Side-chain changes in a nanobody against plasmid maintenance system killer protein

The starting design is a 122-residue nanobody (VHH) that cannot be placed reliably on its target, plasmid maintenance system killer protein. Every structure here is modelled, and every statement about binding is a prediction from those models, not a measurement.

Target sequence: MQLKFVTNYLYLLFTDPYFQDKQIGIKATGAYRLIVNYLLSVHRISDLYQASFLNLSQCNDGSGHYSITVNSKCNLIIQIENEQIVLHRLDLQDHQK

Starting nanobody: EVQLVESGGGLVQPGGSLTLSCAASGSDFSITIMAWYRQAPGKKRELVAGIASDGGTRYMDSVKGRFTISRDNAKNSVYLQMNSLRAEDTAVYYCAAVALIDPEPLIIKVYWGQGTLVTVSS

Predicted starting complex, target first:
């Protein structure tokens, strides 16, 4: 599956083993990388909707974007397209999208 | 397009060692990460080790200190040295190339090898 990174932050957080964001911490960084590795392994978009561990849910802001739970305080916001997944941002929230 | 060919799998006793090799050929896309994934029966494919073009490495926790990933850019090859093998390391190991196909916007794609079986059994 092709991934598009909207920001260099998201790209470096995945690709650079030395890049860290102390605000989200080591556990959230590790969970983000596991999610991105899974997204790369997806052959069909339909498999995303069946991956319950992602807690994939539609955002309530009318954007048509989706939220993936990274941990209890952090969500990854994505857009699902026919041939690629667009990674928009990490949202730091304590209970809601 | 990128084509990947793995080799070096086989049967080995617990505590033994194997070296997996992967040769990349094809497109002139910039490969940002080369990696080894593995998949045991009934489990999802998981990252074992990755190496970035600058030499930076990452490993899954269960293989740290036992496995070493290395890269030969001149040969477009990546290697996984596996030491102190355990029964839980039994899986099909896949070579993967993470290619930057568009720098603006940042788009990456993963190319997969066909896999090589590693069996750790006494």
């Amino acid at each position: 599956m092709q991934l598009k990174f909207v920001t260099n932050y998201l790209y470096l957080l995945f690709t650079d083993p030395y890049f860290q964001d102390k605000q989200i911490g080591i556990k959230a960084t590790g969970a983000y990388r596991l999610i991105v590795n899974y997204l790369l392994s997806v052959h069909r978009i339909s498999d995303l909707y069946q991956a319950s561990f992602l807690n994939l849910s539609q955002c309530n802001d009318g954007s048509g974007h989706y939220s993936i739970t990274v941990n209890s305080k952090c969500n990854l916001i994505i857009q699902i397209e026919n041939e690629q997944i667009v990674l928009h941002r990490l949202d730091l929230q304590d209970h809601q999208k | 397009e990128v084509q990947l060919v793995e080799s070096g799998g086989g049967l080995v006793q617990p505590g033994g060692s194997l070296t997996l090799s992967c040769a990349a050929s094809g497109s002139d896309f910039s490969i940002t990460i080369m990696a080894w994934y593995r998949q045991a029966p009934g489990k999802k494919r998981e990252l074992v080790a990755g190496i970035a073009s600058d030499g930076g490495t990452r490993y899954m926790d269960s293989v740290k200190g036992r496995f070493t990933i290395s890269r030969d850019n001149a040969k477009n090859s990546v290697y996984l040295q596996m030491n102190s093998l355990r029964a839980e390391d039994t899986a099909v190991y896949y070579c993967a190339a993470v290619a930057l196909i568009d720098p603006e916007p940042l788009i990456i794609k993963v190319y997969w090898g066909q896999g090589t079986l590693v069996t750790v059994s006494s």

Residues are numbered sequentially along each chain, not by an antibody scheme. Each design is made from and compared with the baseline, meaning the best design so far.

1. D54N removes a negative charge from the nanobody's CDR2 loop, where the aspartate's contacts are unknown. What would you expect it to do to binding, if anything? It is predicted to strengthen it greatly, and becomes the baseline. The nanobody now takes a definite position, with N54 hydrogen-bonding to target D16 and resting against Y18. A neutral amide can donate a hydrogen bond to D16, whereas aspartate would probably repel it.

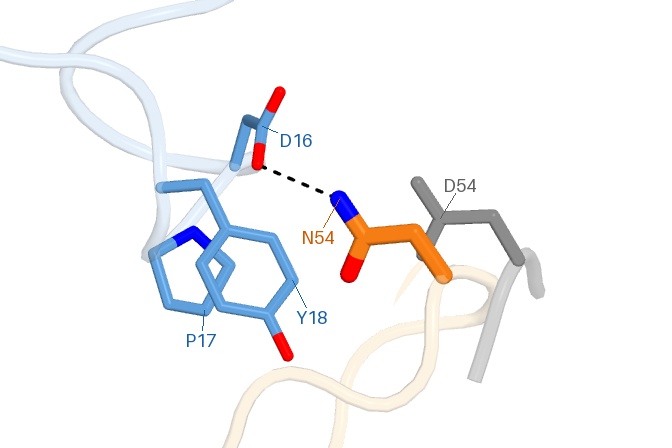
D54N is shown with the old side chain in gray, the new one in orange, and target D16, P17 and Y18 in blue. Dashes in these pictures mark polar contacts in a single prediction; some don't hold up in repeat predictions, and the text doesn't count them.

2. In CDR1, I33 touches target F14. In CDR3, I108 forms a backbone hydrogen bond with target L3 and nestles among L3, F5, Y11, F14 and L40. What's the verdict on I33P/I108P? Unfavorable: predicted binding is much weaker, and the nanobody has no dependable placement. Proline lacks a backbone NH and could disrupt the pairing with the target's strand, though either change may be responsible.

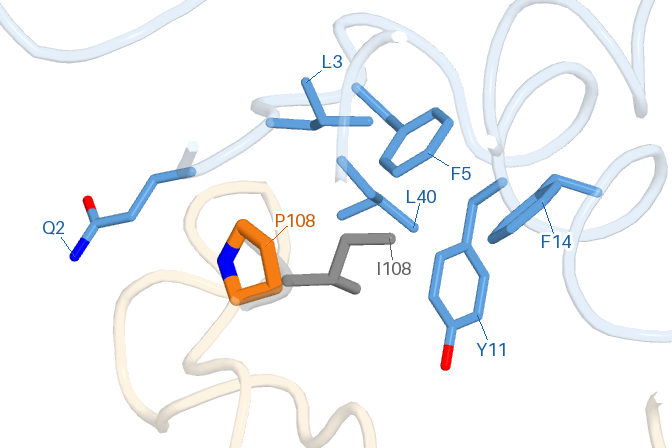
I108P is overlaid on the baseline's pose, with target Q2, L3, F5, Y11, F14 and L40.

3. G56 in CDR2 only grazes target P17 and Y18, while I108 occupies the hydrophobic patch around target F5. Is binding worse or better with G56R/I108V? Much worse, by prediction. No reliable pose emerges, so contacts cannot explain the result. Arginine may crowd a spot that suits glycine, and valine may fill the patch less well.

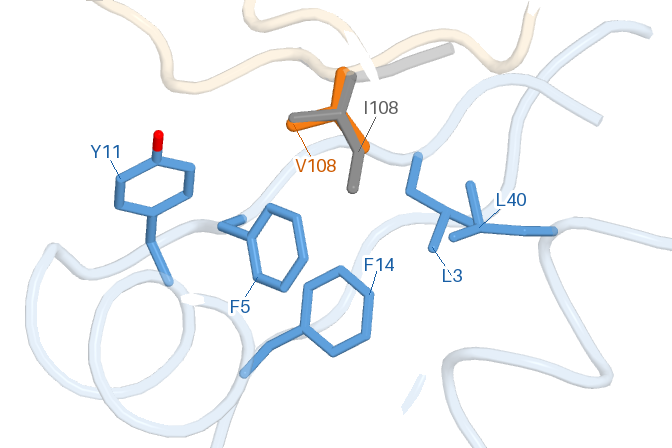
I108V appears with target L3, F5, Y11, F14 and L40.

4. A52 in CDR2 leans on target P17, and I108 lies in its hydrophobic patch. How should A52G/I108V affect binding, if at all? It is expected to weaken it. G52 has no lasting target contact. V108 keeps the backbone bond to target L3 and still touches F5 and Y11, but loses the packing against L3, F14 and L40. Both changes remove nonpolar surface, and either could account for the decline.

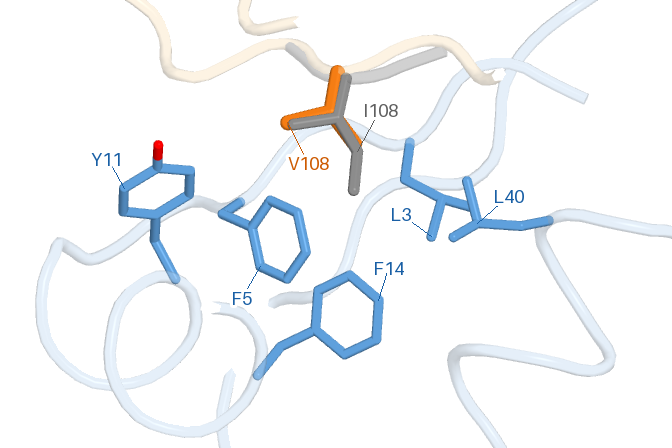
Target L3, F5, Y11, F14 and L40 are drawn around I108V.

5. I107 in CDR3 lies against target Q2 and K4. What's the binding verdict on I107E? Unfavorable: computed binding is weaker. E107 still touches K4 but forms no salt bridge, and the contact with Q2 disappears. Nanobody I101 also loses its packing against target Q2, as does L106 against target F5. The β-branched isoleucine probably helps hold this loop along the target's strand.

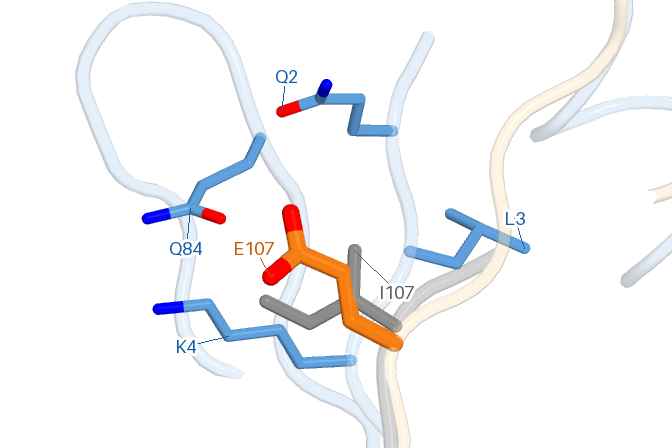
I107E is shown with target Q2, L3, K4 and Q84.

6. A52 touches target P17, and V110 in CDR3 touches target L40. Is binding worse or better with A52K/V110I? Far worse in the model. I110 stays against L40, while K52 contacts target T15 and hydrogen-bonds to its backbone. Nanobody N54 loses both target D16 and Y18, and nanobody K109 loses target Q2. The long lysine may displace CDR2, although its effect is not separated from that of V110I.

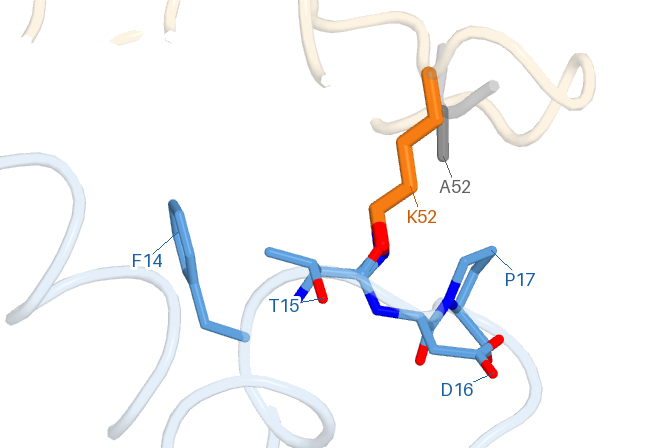
A52K appears with target F14, T15, D16 and P17.

7. L106 in CDR3 pairs its backbone with target F5 and rests against F5, N8 and Y11, while I107 touches target Q2 and K4. What would you expect from L106Y/I107Y? The prediction is much weaker binding. Both tyrosines keep the old contacts, and Y106 adds contact with target T7 and a hydrogen bond to N8. Only nanobody I101's contact with target Q2 is lost, so the contacts do little to explain so large a drop.

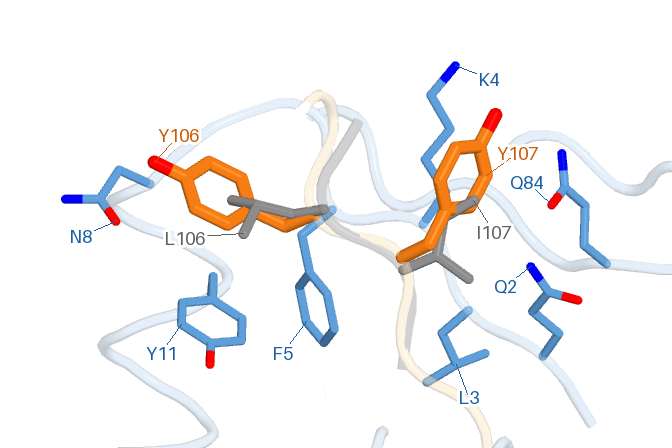
L106Y/I107Y is shown with target Q2, L3, K4, F5, N8, Y11 and Q84.

8. G56 brushes target P17 and Y18, and L100 in CDR3 rests on target Y11. What's the verdict on G56T/L100Y? Unfavorable: modelled binding is far weaker, and the nanobody's position becomes uncertain. A branched threonine may fit poorly in place of glycine, or tyrosine may be too bulky at 100. This pair cannot distinguish the two.

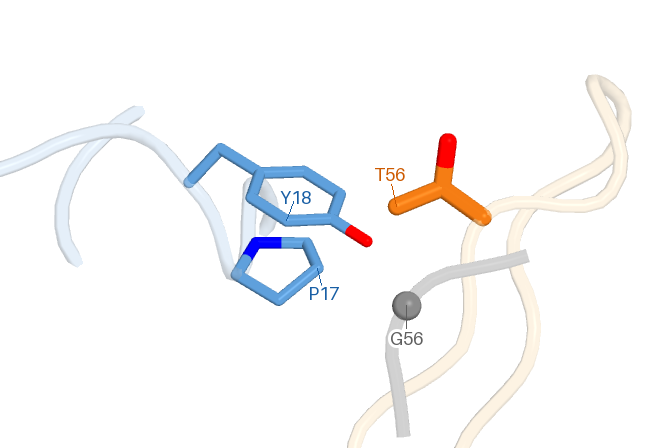
G56T appears with target P17 and Y18.

9. T32 in CDR1 makes only glancing contact with target Y11 and T15, and P105 in CDR3 touches target K4. Is binding worse or better with T32V/P105E? Better, by prediction, and both changes enter the baseline. V32 remains at the fringe, while E105 forms a salt bridge with K4. Nanobody I108 loses its contact with target Y11. The charge pair is a plausible source of the gain, but neither change is tested alone.

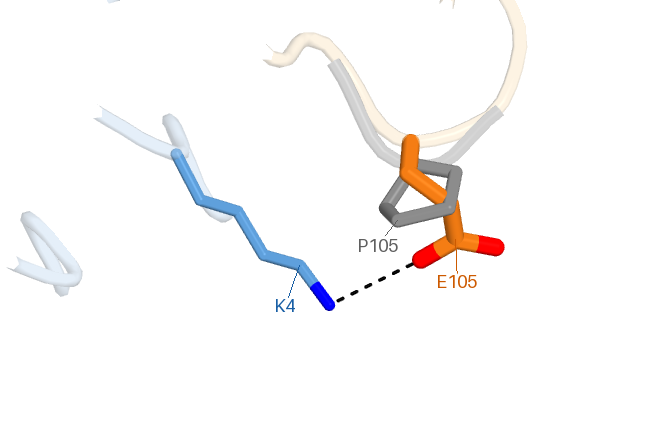
P105E is shown with target K4.

10. Nanobody I33 sits against target F14. What should I33R do to binding, if anything? It is predicted to weaken it. The arginine keeps the F14 contact and adds a hydrogen bond to target N37, so no lost contact explains the result. Placing a charge beside a hydrophobic surface may cost more than the new bond returns.

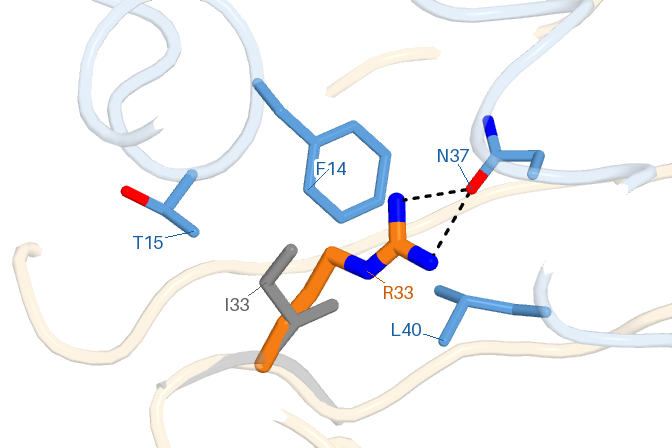
I33R appears with target F14, T15, N37 and L40.

11. V98 and V110, both in CDR3, touch target L40. What's the binding verdict on V98Y/V110R? Favorable: computed binding is stronger, and both changes join the baseline. Both new residues keep L40 and hydrogen-bond to target N37, with R110 also bonding to its backbone and Y98 reaching target F14. Nanobody E105 gains packing against target K4, I101 loses target Q2, and I108 regains target Y11 while giving up packing against L3 and F14. Together, the longer side chains appear to satisfy polar N37 while still covering its nonpolar neighbors.

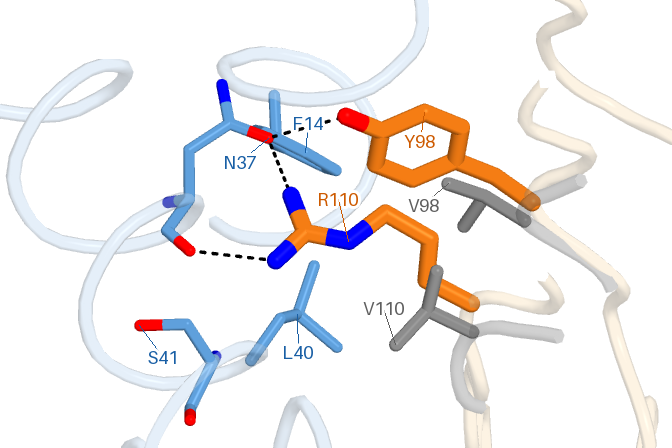
V98Y/V110R is shown with target F14, N37, L40 and S41.

12. R58 in CDR2 lies against target R33 despite their shared positive charge, and Y98 engages target F14, N37 and L40. Is binding worse or better with R58G/Y98R? Much worse in the model. R98 keeps the tyrosine's partners, but G58 has no stable contact, and nanobody R110 loses its bond to the backbone of target N37. Added packing of V32 against target T15, and of I108 against target F14 and L40, does not compensate. A looser CDR2, a new charge near hydrophobic residues, or both may be responsible.

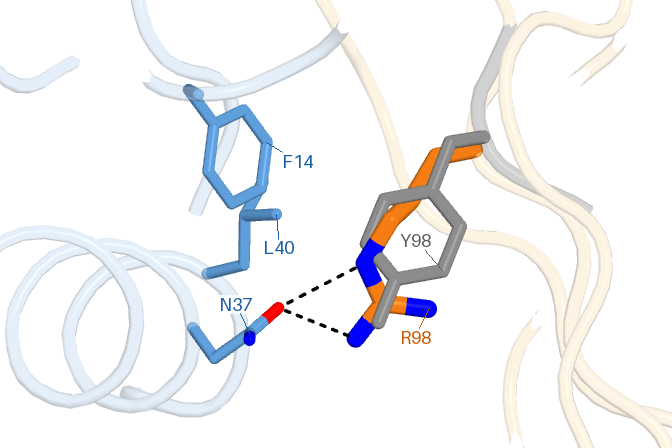
Y98R appears with target F14, N37 and L40.

13. I108 now touches target F5 and Y11 and retains its backbone bond to L3. What would you expect I108V alone to do? Predicted binding stays about the same, and the baseline keeps isoleucine. Valine makes the same contacts, which suggests that the extra carbon of isoleucine contributes little in this setting.

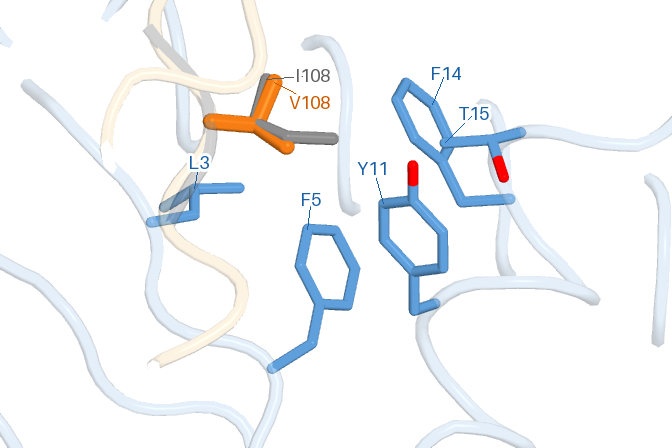
I108V is shown with target L3, F5, Y11, F14 and T15.

14. G56 skims target P17 and Y18, while I108 engages target L3, F5 and Y11. What's the verdict on G56E/I108V? Unfavorable: predicted binding is much weaker. V108 keeps those contacts and E56 settles against P17 and Y18, but nanobody N54 loses its hydrogen bond to target D16. Since I108V alone makes little difference, G56E is the likely cause. A side chain here probably shifts CDR2, and this one also brings negative charge toward D16.

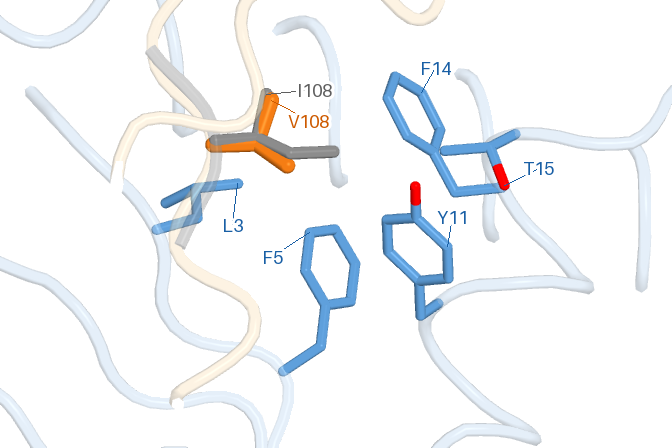
Target L3, F5, Y11, F14 and T15 are drawn around I108V.

15. G56 lies at the edge of target P17 and Y18, and L106 contacts target F5, N8 and Y11. Is binding worse or better with G56L/L106E? Far worse, as computed. L56 presses against P17 and Y18, while nanobody N54 loses its bond to target D16 and R58 loses its packing against target R33. E106 keeps the backbone bond but no longer packs against F5. Either change could hurt, though losing the D16 bond with an uncharged residue at 56 suggests that bulk matters there.

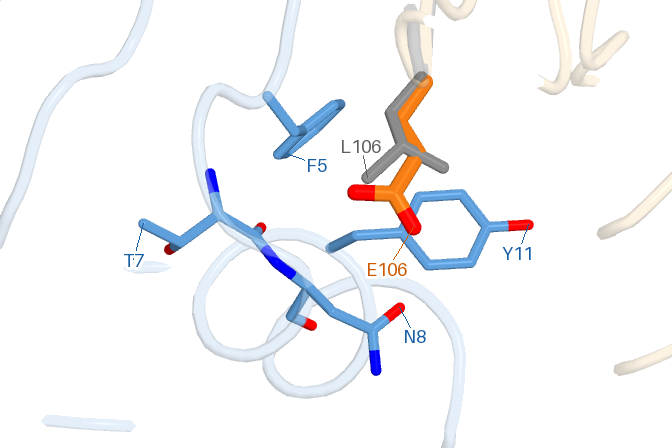
L106E appears with target F5, T7, N8 and Y11.

16. R58 rests against target R33, and L100 against target Y11. How should R58G/L100Y affect binding, if at all? It is expected to weaken it greatly. Y100 adds a hydrogen bond to Y11, and nanobody V32 and I33 gain packing against target T15. However, G58 loses R33, E105 loses packing against target K4, and K109 loses target Q2. Each change also appears in another poorly ranked pair, but neither is isolated, so the cause remains open.

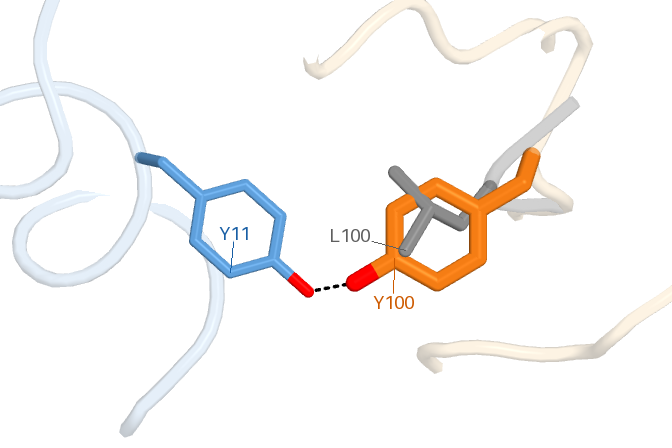
L100Y is shown with target Y11.

The best design overall is design 11, which carries T32V/D54N/V98Y/P105E/V110R. It has a confidently modelled interface and is predicted to bind far better than the start.

Final nanobody: EVQLVESGGGLVQPGGSLTLSCAASGSDFSIVIMAWYRQAPGKKRELVAGIASNGGTRYMDSVKGRFTISRDNAKNSVYLQMNSLRAEDTAVYYCAAYALIDPEELIIKRYWGQGTLVTVSS

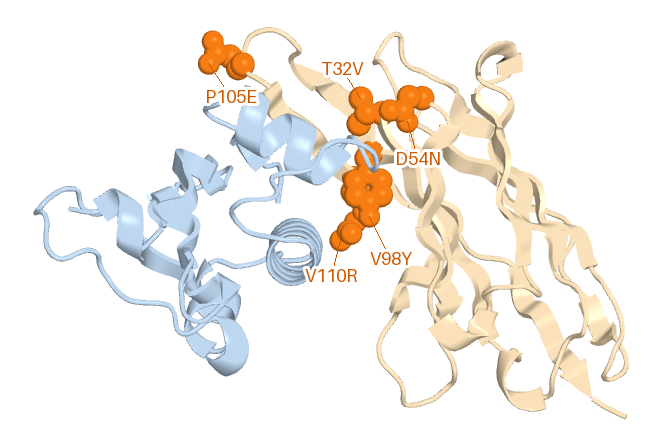
The whole final complex is shown with the target in pale blue, the nanobody in pale orange, and side chains that differ from the start as orange spheres.

The predictions favor a binder whose CDR3 runs along the target's N-terminal strand, with positions 106 and 108 bonded through their backbones to target F5 and L3. Aliphatic side chains suit this stretch: leucine at 106, isoleucine at 107, and isoleucine or, in the final setting, valine at 108. Nearby, nanobody L100 covers target Y11, K109 touches target Q2, and an acidic residue at 105 pairs with target K4.

Around target F14, N37 and L40, the favored design combines nonpolar contact with hydrogen bonding. Nanobody Y98 and R110 supply both, I33 covers F14, and the nanobody's framework Y37 adds a bond to target N37. In CDR2, the clearest predicted gain comes from a neutral hydrogen-bond donor at 54 facing target D16, in a loop that retains A52, G56 and R58.

The predictions argue against aspartate at binder position 54, glutamate at 107 and arginine at 33. They also disfavor every side chain tried at 56, with the firmest evidence for glutamate. Prolines at 33 and 108, arginine at 98, tyrosine at 107, and the replacements tried at 52, 58, 100 and 106 are suspect, though tested only in pairs. An added hydrogen bond is no assurance of better predicted binding, especially when existing contacts are lost with it.